Engineer: The target is a bacterial stress-response A/B barrel domain-containing protein, with this sequence: MTKHYGMFQFKEGVTEEEITLCFVTMKAMVGKIPGLLNMEYGPYDSTEGLNDGYTHGFIMDFESPEAREAYLPHPIHEEVKALVVPKLERVVVFDFNI

The binder is a nanobody, and it starts as: QVQLVESGGGVVQPGRSLRLSCAASGFTLIRLVLGWYRQAPGKQRELVARILSLLGLANYADSVKGRFTISRDNSKNTMYLQMNSLKPEDTAVYYCAAIRALGILGASDYWGQGTQVTVSS

Here is the predicted structure of the unmutated complex.
């Protein structure tokens, strides 16, 4: 199982509706890209405040590192990036196996 | 290298329909999000409709939901906007656009020159 974990900081002026659309659209890739098994996401909600300005996180489950690597250039993923990426100020990704 | 050319605009009475076309060349549909925008005199340009064809999703501005339909014909490399039940408020210059992500941050956008739609009695 490969975890594809990331965090977003959206550009100033991006609305809650646009943020929801981004994540709903990303989750729609599940079942359409081989080896992408699941995705969960949500806003930062801790009083600890250690989020470094990132406001939302997501985690995707891939069946293997090979499936994650095939996802990166996948045409469906590129299409979704064209919707999501223009709304981002910053993104960080941290991938690991379990 | 992407070129976008709109057509199909005109003057129509309220309640009638028009179909706009946007012909693309030099284009790979896999990486681009296609859409229609409009700008009325003295107003900001606004999104009308957007399509993610591979994923199978389309999004619409609230003001046009149920009346307008975005579609694409891959064999003709052309995007369409079917505009039904037109209202005077739909009067605007309509632009087709394509957006490409530039890696993990940033984007390029490409625009047609626009086609006028006028809805009046």
């Amino acid at each position: 199982m490969t975890k594809h974990y990331g965090m977003f900081q959206f550009k100033e002026g991006v609305t809650e509706e646009e943020i929801t659309l981004c994540f709903v659209t990303m989750k729609a890739m599940v079942g359409k890209i081989p080896g992408l098994l699941n995705m969960e996401y949500g806003p930062y909600d801790s009083t600890e405040g250690l989020n470094d300005g990132y406001t939302h996180g997501f985690i995707m489950d891939f069946e293997s590192p090979e499936a994650r690597e095939a996802y990166l250039p996948h045409p469906i993923h590129e299409e979704v990036k064209a919707l999501v990426v223009p709304k981002l100020e910053r993104v960080v990704v941290f991938d690991f196996n379990i | 290298q992407v070129q976008l050319v709109e057509s199909g605009g005109g003057v129509v009475q309220p309640g009638r329909s028009l179909r706009l076309s946007c012909a693309a060349s030099g284009f790979t549909l896999i990486r681009l999000v296609l859409g229609w925008y409009r700008q009325a005199p003295g107003k900001q340009r606004e999104l009308v409709a957007r399509i993610l064809s591979l994923l199978g999703l389309a999004n619409y501005a609230d003001s046009v939901k149920g009346r307008f339909t975005i579609s694409r014909d891959n064999s003709k490399n052309t995007m369409y906007l079917q505009m039904n039940s037109l209202k005077p408020e739909d009067t605007a210059v309509y632009y087709c656009a394509a957006i490409r992500a530039l890696g993990i941050l940033g984007a390029s956008d490409y625009w047609g020159q626009g086609t006028q739609v006028t809805v009046s009695s």

Where do the two meet?

Analyst: The site is mostly helical, centred on target residues Pro75 to Pro86, with the helix carrying Leu21 and Ala28 on one side and a strand carrying Val91 on the other. The binder's CDR1 and CDR2 gather around target Glu79, while CDR3 reaches toward the strand. Numbering is sequential along each chain, with no antibody scheme. All structures and binding effects here are predictions, not experimental measurements.

Engineer: With the starting design as the baseline, what do R50Y and L52H do together?

Analyst: The predicted effect is strongly negative. In the baseline, binder Arg50 lies against target Leu83, and binder Leu52 against target Glu79 and Val80. The mutant has no reliable pose, so its contacts are unknown. The rings may fit poorly against this helix, but neither mutation can be blamed separately, and both are dropped.

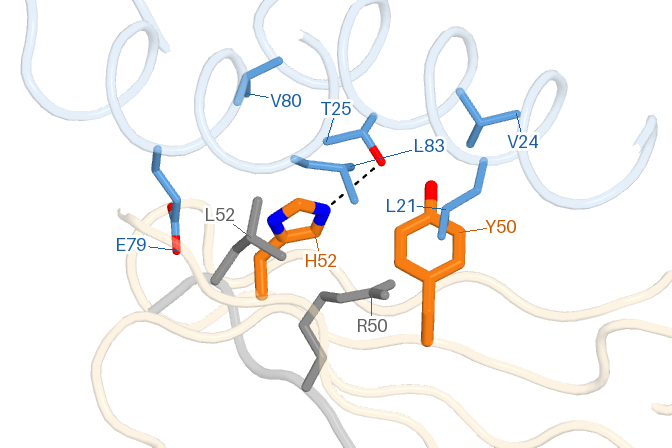
R50Y and L52H near target Glu79, Val80 and Leu83, with old side chains in gray, new ones in orange and target residues in blue. In every panel, a dashed line is a polar contact in that particular model; the text goes by what most predictions agree on, which may be fewer bonds.

Engineer: How about A101S with L105I, in CDR3?

Analyst: This pair also has a strongly negative predicted effect, and the baseline stands. Binder Ala101 normally touches target Lys81 and Val85, while binder Leu105 rests on target Leu88, Arg90 and Val91. The mutant cannot be placed with confidence. Serine adds polarity and isoleucine moves a branch next to the backbone, and either could disturb close packing.

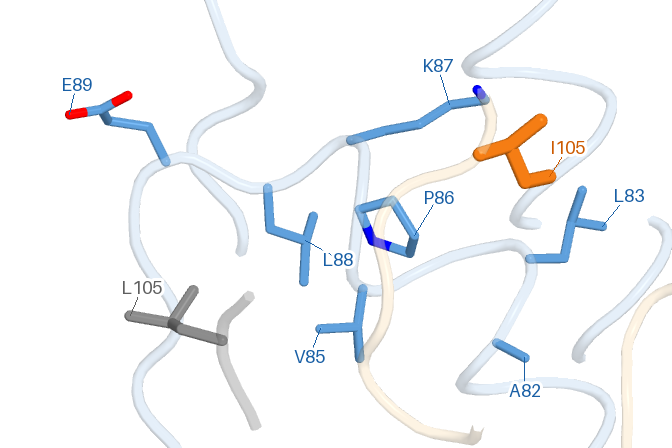
L105I, overlaid on the baseline pose, near target Val85, Pro86 and Leu88.

Engineer: What happens with V33L in CDR1?

Analyst: The predicted effect is positive, and this mutant becomes the baseline. Valine contacts target Glu79 and Ala82, whereas leucine contacts Ala82 and Leu83. The longer side chain trades a charged neighbour for a hydrophobic one, which probably suits it better.

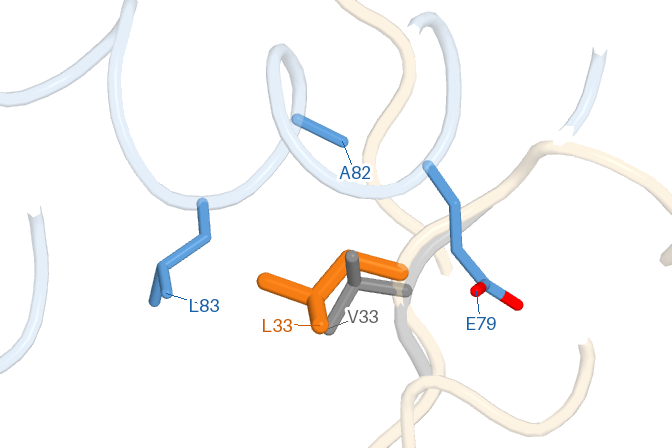
V33L beside target Glu79, Ala82 and Leu83.

Engineer: And I99L?

Analyst: Its predicted effect is negative, so Ile99 stays in the binder. Both isomers only graze target Ala82 and Pro86 from CDR3, and the contacts do not explain the difference.

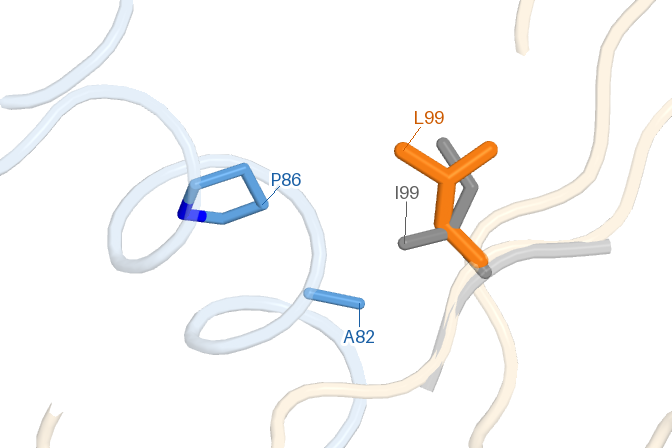
I99L with target Ala82 and Pro86.

Engineer: What does L55N do in CDR2?

Analyst: It has a large negative predicted effect. Binder Leu55 nestles among target Ala28, Met29 and Ile76, and its backbone hydrogen-bonds to target Lys32 and Glu79. With asparagine, no dependable pose emerges. An amide of similar size is presumably a poor substitute for hydrocarbon in that nonpolar patch. Leucine remains.

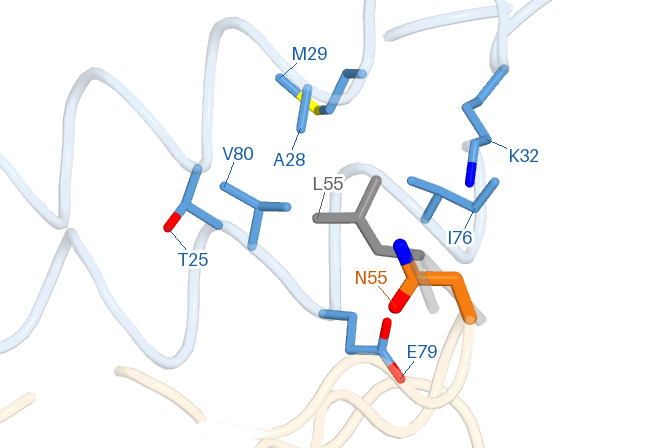
L55N, overlaid on the baseline pose, among target Ala28, Met29, Lys32, Ile76 and Glu79.

Engineer: Suppose R31G and G106F come together.

Analyst: Then the predicted effect is positive, and both enter the baseline. In CDR1, Arg31 leans on target Pro75 and Glu78, while Gly31 instead makes a backbone-to-backbone hydrogen bond with target Glu79. Binder position 106 only brushes target Val85, as glycine or as phenylalanine.

CDR2 contacts shift too. Its Leu54 gains target Ile76, its Leu52 loses target Val80, and its Leu55 trades packing with target Ala28 and Met29 for Lys32. Glycine may let the backbone approach the helix, although this mutant does not separate the two mutations.

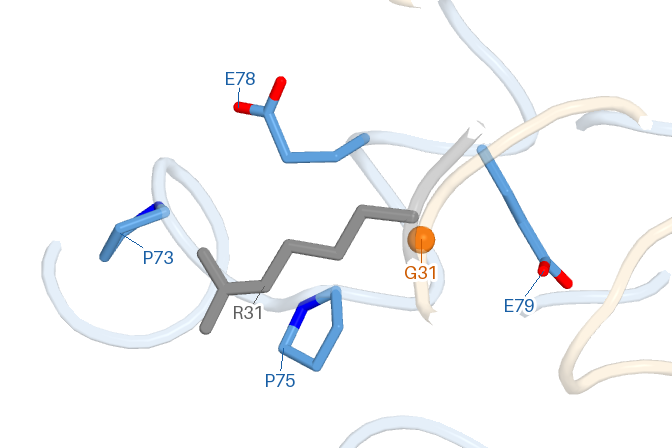
R31G near target Pro75, Glu78 and Glu79.

Engineer: How does N59T fare?

Analyst: The predicted effect is neutral, and the baseline keeps Asn59. Either side chain sits against target Leu21, which suggests that this CDR2 contact does not need the amide.

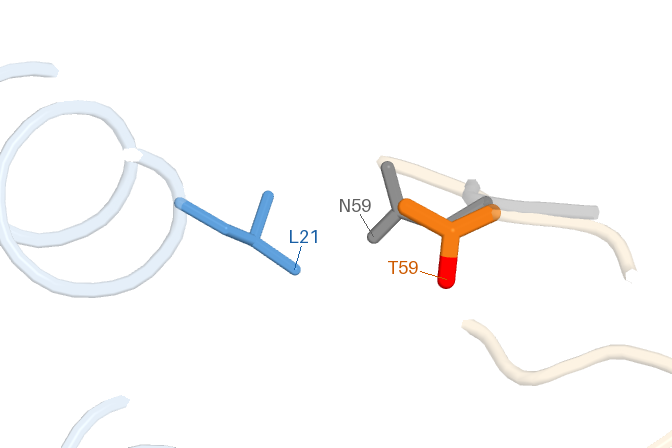
N59T next to target Leu21.

Engineer: What about L52H alone?

Analyst: Its predicted effect is strongly negative, so it is not kept. Binder Leu52 lies against target Glu79, and the histidine mutant has no trustworthy pose. Histidine is thus enough to do harm without R50Y, at least in this baseline. A rigid, polar ring may not fit where leucine does.

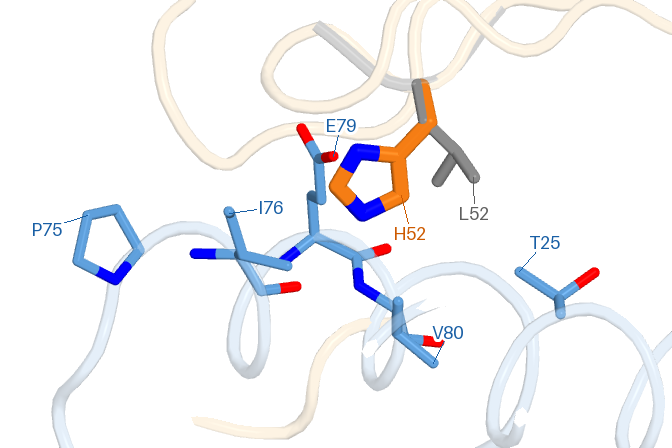
L52H, overlaid on the baseline pose, near target Thr25, Glu79 and Val80.

Engineer: Back in CDR1, what comes of L33A?

Analyst: A negative predicted effect, which leaves Leu33 in the binder. Alanine still touches target Ala82 but no longer reaches Leu83. Elsewhere, binder Leu54 loses target Ile76 and binder Asn59 loses target Leu21, though binder Leu55 regains target Ala28 and Met29. Of alanine, valine and leucine, only leucine contacts target Leu83, so reach seems to matter here.

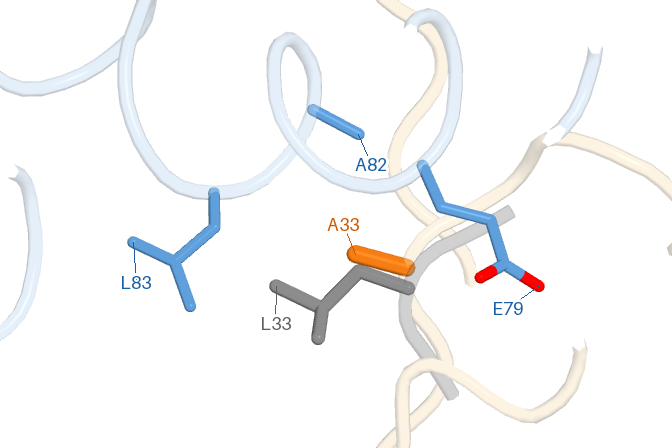
L33A beside target Glu79, Ala82 and Leu83.

Engineer: And R50K with F106W?

Analyst: Together their predicted effect is neutral, and neither is adopted. Binder Arg50 touches target Leu83 but sits close to the like charge of target Lys87. Lysine keeps the contact without that close approach, for no evident net benefit. At binder position 106, tryptophan skims target Val85 just as phenylalanine does.

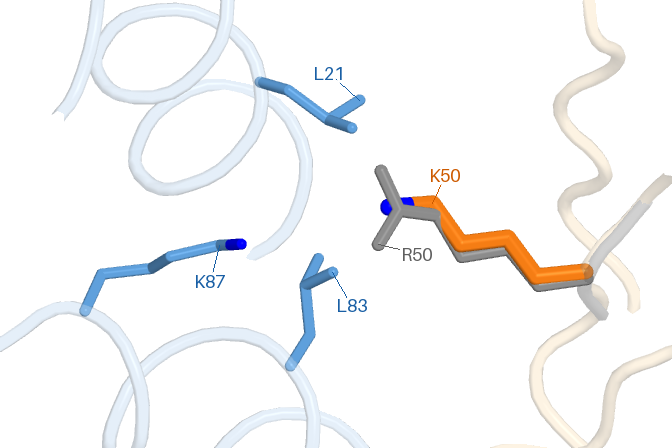
R50K with target Leu21, Leu83 and Lys87.

Engineer: What does L55V give?

Analyst: The predicted effect is negative, and leucine stays. In this baseline, binder Leu55 presses against target Lys32 and Ile76. Valine touches target Ala28, Met29, Ile76 and Val80, keeps the backbone bond to Glu79 and adds one to Lys32. More packing appears elsewhere, but binder Ser53 loses a hydrogen bond to target Glu79. The shorter side chain may reseat the loop at that bond's expense, so more contacts need not mean a better design.

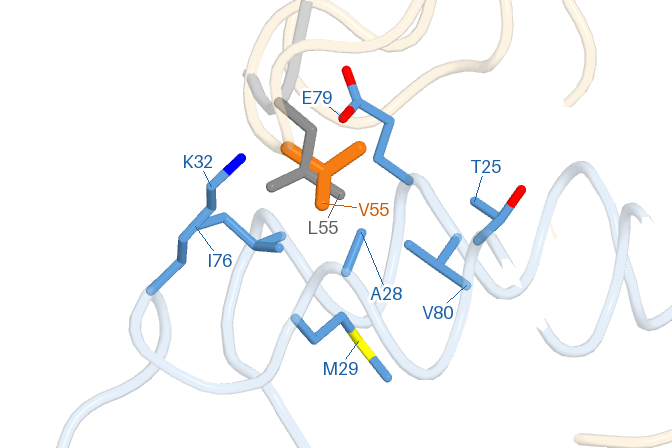
L55V among target Ala28, Met29, Lys32, Ile76 and Val80.

Engineer: How do G31Y and L32I behave as a pair?

Analyst: Their predicted effect is strongly negative, and both are discarded. Tyrosine lies on target Pro75 and Glu78, as arginine does in the starting design, and the backbone bond to target Glu79 disappears. Binder Leu32 grazes that glutamate, while isoleucine has no stable contact. The CDR2 packing shifts that accompany Gly31 also reverse. This fits a preference for glycine, though L32I may share the blame.

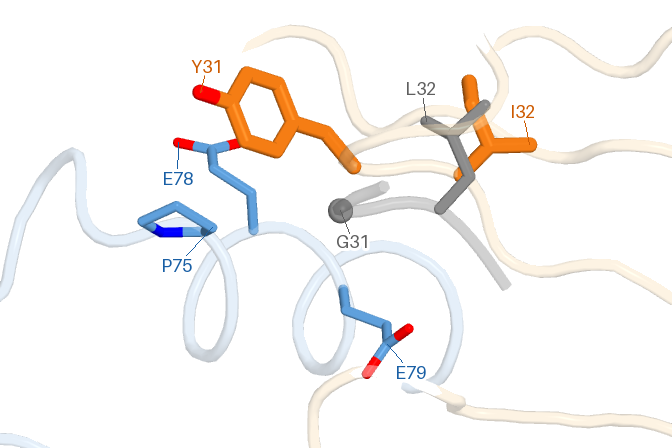
G31Y and L32I near target Pro75, Glu78 and Glu79.

Engineer: What about D109T in CDR3?

Analyst: The predicted effect is positive, so Thr109 joins the baseline. Neither aspartate nor threonine makes lasting contact with the target, so contacts offer no explanation. An influence on loop shape or overall charge is conceivable.

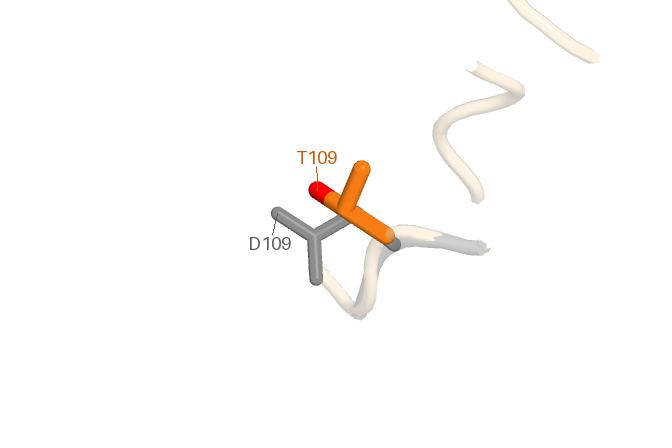
D109T, with no target residue close enough to be drawn.

Engineer: Take L52F together with A101R.

Analyst: That mutant has a strongly negative predicted effect and is set aside. Where binder Leu52 touches target Glu79, phenylalanine also meets target Thr25, Val80 and Leu83. Where binder Ala101 touches target Lys81, arginine also meets target Ala82, Val85 and Pro86. Binder Gly103 gains a backbone bond to target Glu78, but binder Gly31 loses its bond to target Glu79, and binder Ile104 leaves target Val91. Added bulk at either position may displace the loops.

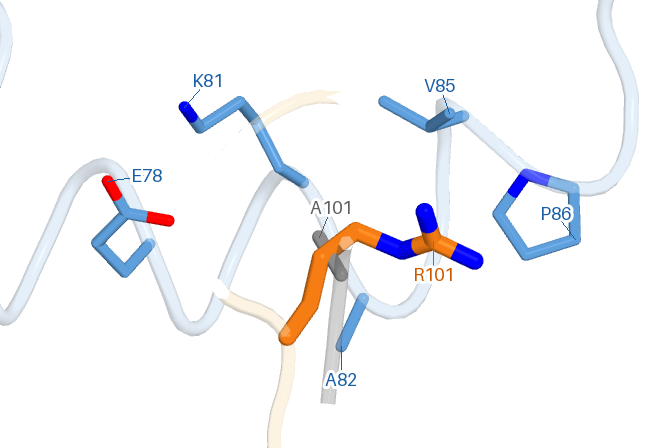
A101R near target Lys81, Ala82, Val85 and Pro86.

Engineer: And A101Q with I104N?

Analyst: Here the predicted effect is negative, and the baseline holds. Glutamine keeps target Lys81 and adds Ala82. Asparagine swaps isoleucine's contact with target Val91 for a hydrogen bond to Lys81. Other gains include a salt bridge from binder Lys65 to target Glu17, yet binder Gly31 again loses its bond to target Glu79. That loss may outweigh the additions, whichever mutation causes it.

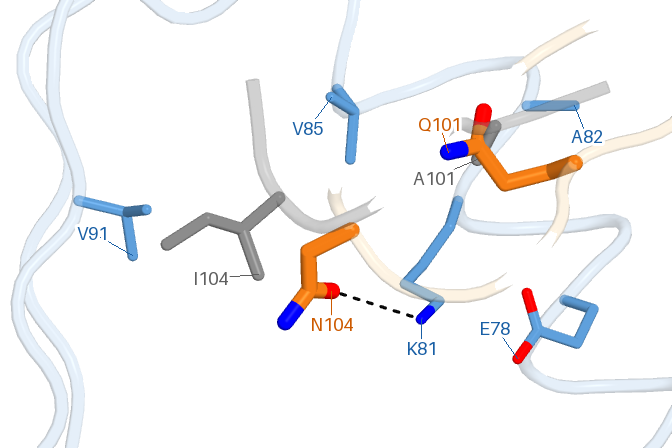
A101Q and I104N with target Lys81, Ala82 and Val91.

Engineer: What does F106E do?

Analyst: Its predicted effect is neutral, so phenylalanine stays. Both side chains only brush target Val85, although binder Leu105 picks up target Val91 in the mutant. Since a charge serves about as well as a ring, this side chain probably contributes little to the interface.

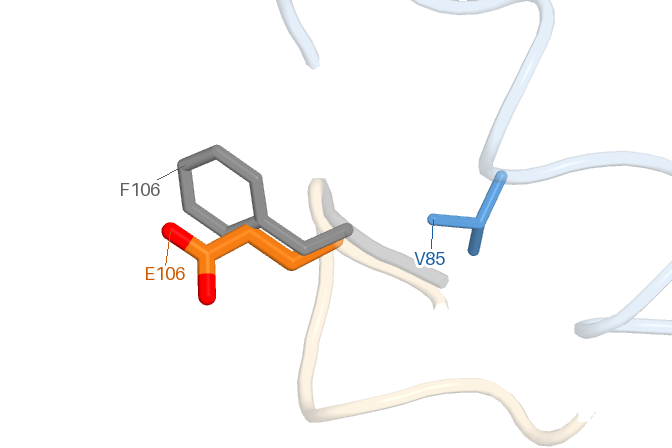
F106E beside target Val85.

Engineer: How about L54I in CDR2?

Analyst: The predicted effect is again neutral, and the baseline keeps Leu54. Both isomers rest on target Pro75, Ile76 and Glu79, with the same backbone bond to Glu79. This position apparently tolerates either branching pattern.

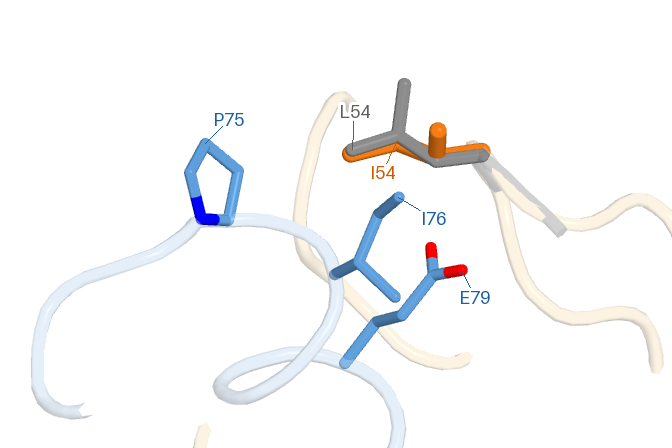
L54I against target Pro75, Ile76 and Glu79.

Engineer: And L55K?

Analyst: It carries a large negative predicted effect and is dropped. Leucine sits against target Lys32 and Ile76, while the lysine mutant yields no credible pose. A positive charge would plausibly be unwelcome between another lysine and a hydrophobic residue. Asparagine, valine and lysine together suggest that both nonpolar character and leucine's shape count here.

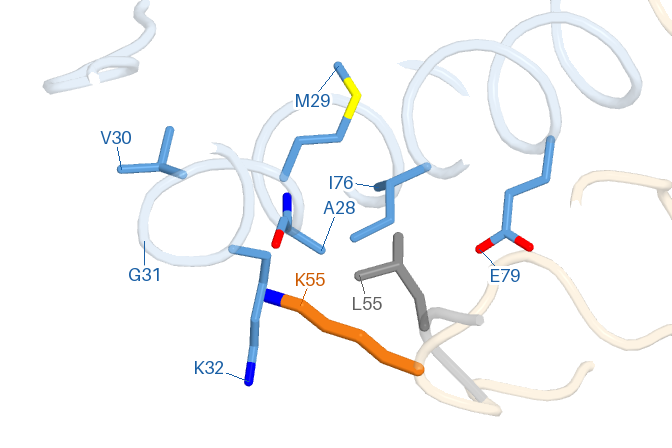
L55K, overlaid on the baseline pose, near target Ala28, Met29, Lys32 and Ile76.

Engineer: What happens with R50Q and I104G?

Analyst: The predicted effect is positive, and both are carried forward. Binder Gln50 only skims target Leu21 and Leu83, giving up arginine's firmer contact with Leu83 but removing the positive charge near target Lys87. Binder Gly104 loses isoleucine's contact with target Val91 and grazes Val85, while neighbouring binder Leu105 now packs against both valines. Charge relief or extra room for Leu105 could be responsible. Neither is isolated, and the neutral mutant containing R50K makes charge relief alone an uncertain explanation.

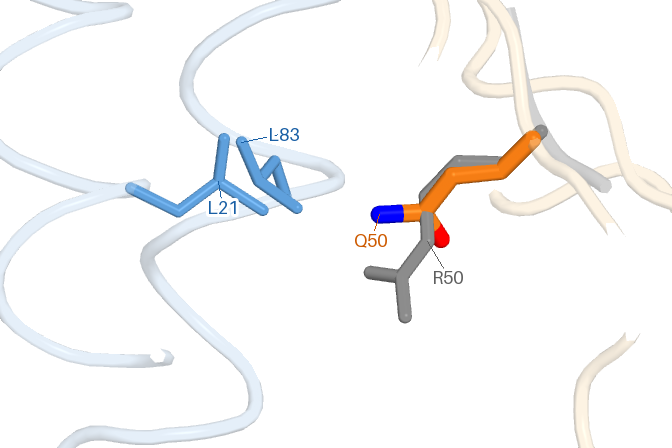
R50Q with target Leu21 and Leu83.

Engineer: Which design is best overall?

Analyst: The one combining R31G, V33L, R50Q, I104G, G106F and D109T. Relative to the start, the predicted effect is strongly positive, and the interface is modelled with confidence.

Its sequence is: QVQLVESGGGVVQPGRSLRLSCAASGFTLIGLLLGWYRQAPGKQRELVAQILSLLGLANYADSVKGRFTISRDNSKNTMYLQMNSLKPEDTAVYYCAAIRALGGLFASTYWGQGTQVTVSS

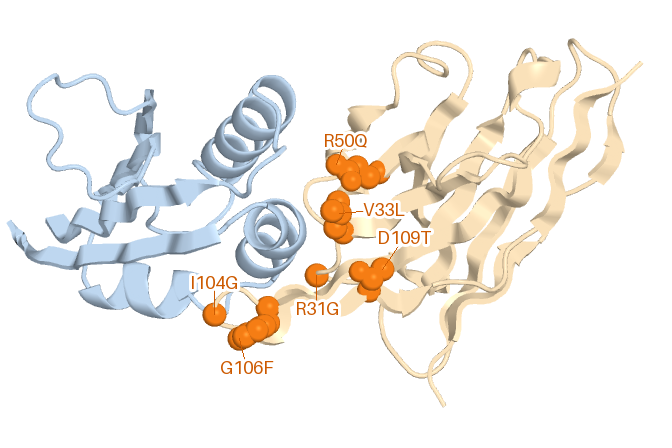
The whole final complex, with the target in pale blue, the binder in pale orange and side chains that differ from the start as orange spheres.

Engineer: So what does this target want from a binder?

Analyst: The predictions favor a binder organized around target Glu79, which forms hydrogen bonds with the backbones of binder Gly31, Ser53, Leu54 and Leu55, and with the Ser53 side chain. Aliphatic side chains surround those bonds. The binder does best with leucine at 33 to reach target Ala82 and Leu83, leucine at 52 and 55, and leucine or isoleucine at 54.

In CDR3, the favored arrangement has Ile99 on target Ala82, a small Ala101 against target Lys81, and Leu105 spread over target Val85, Leu88, Arg90 and Val91. Glutamine at binder position 50, glycine at 104 and threonine at 109 complete it, while 59 and 106 show some tolerance. The evidence for positions 31, 50, 101, 104 and 105 comes only from paired mutations.

The predictions disfavor histidine at 52, polar or charged residues at 55, shorter side chains at 33 or 55, and probably extra bulk at 31, 52 or 101. They also argue against gaining contacts at the cost of the hydrogen bonds to target Glu79.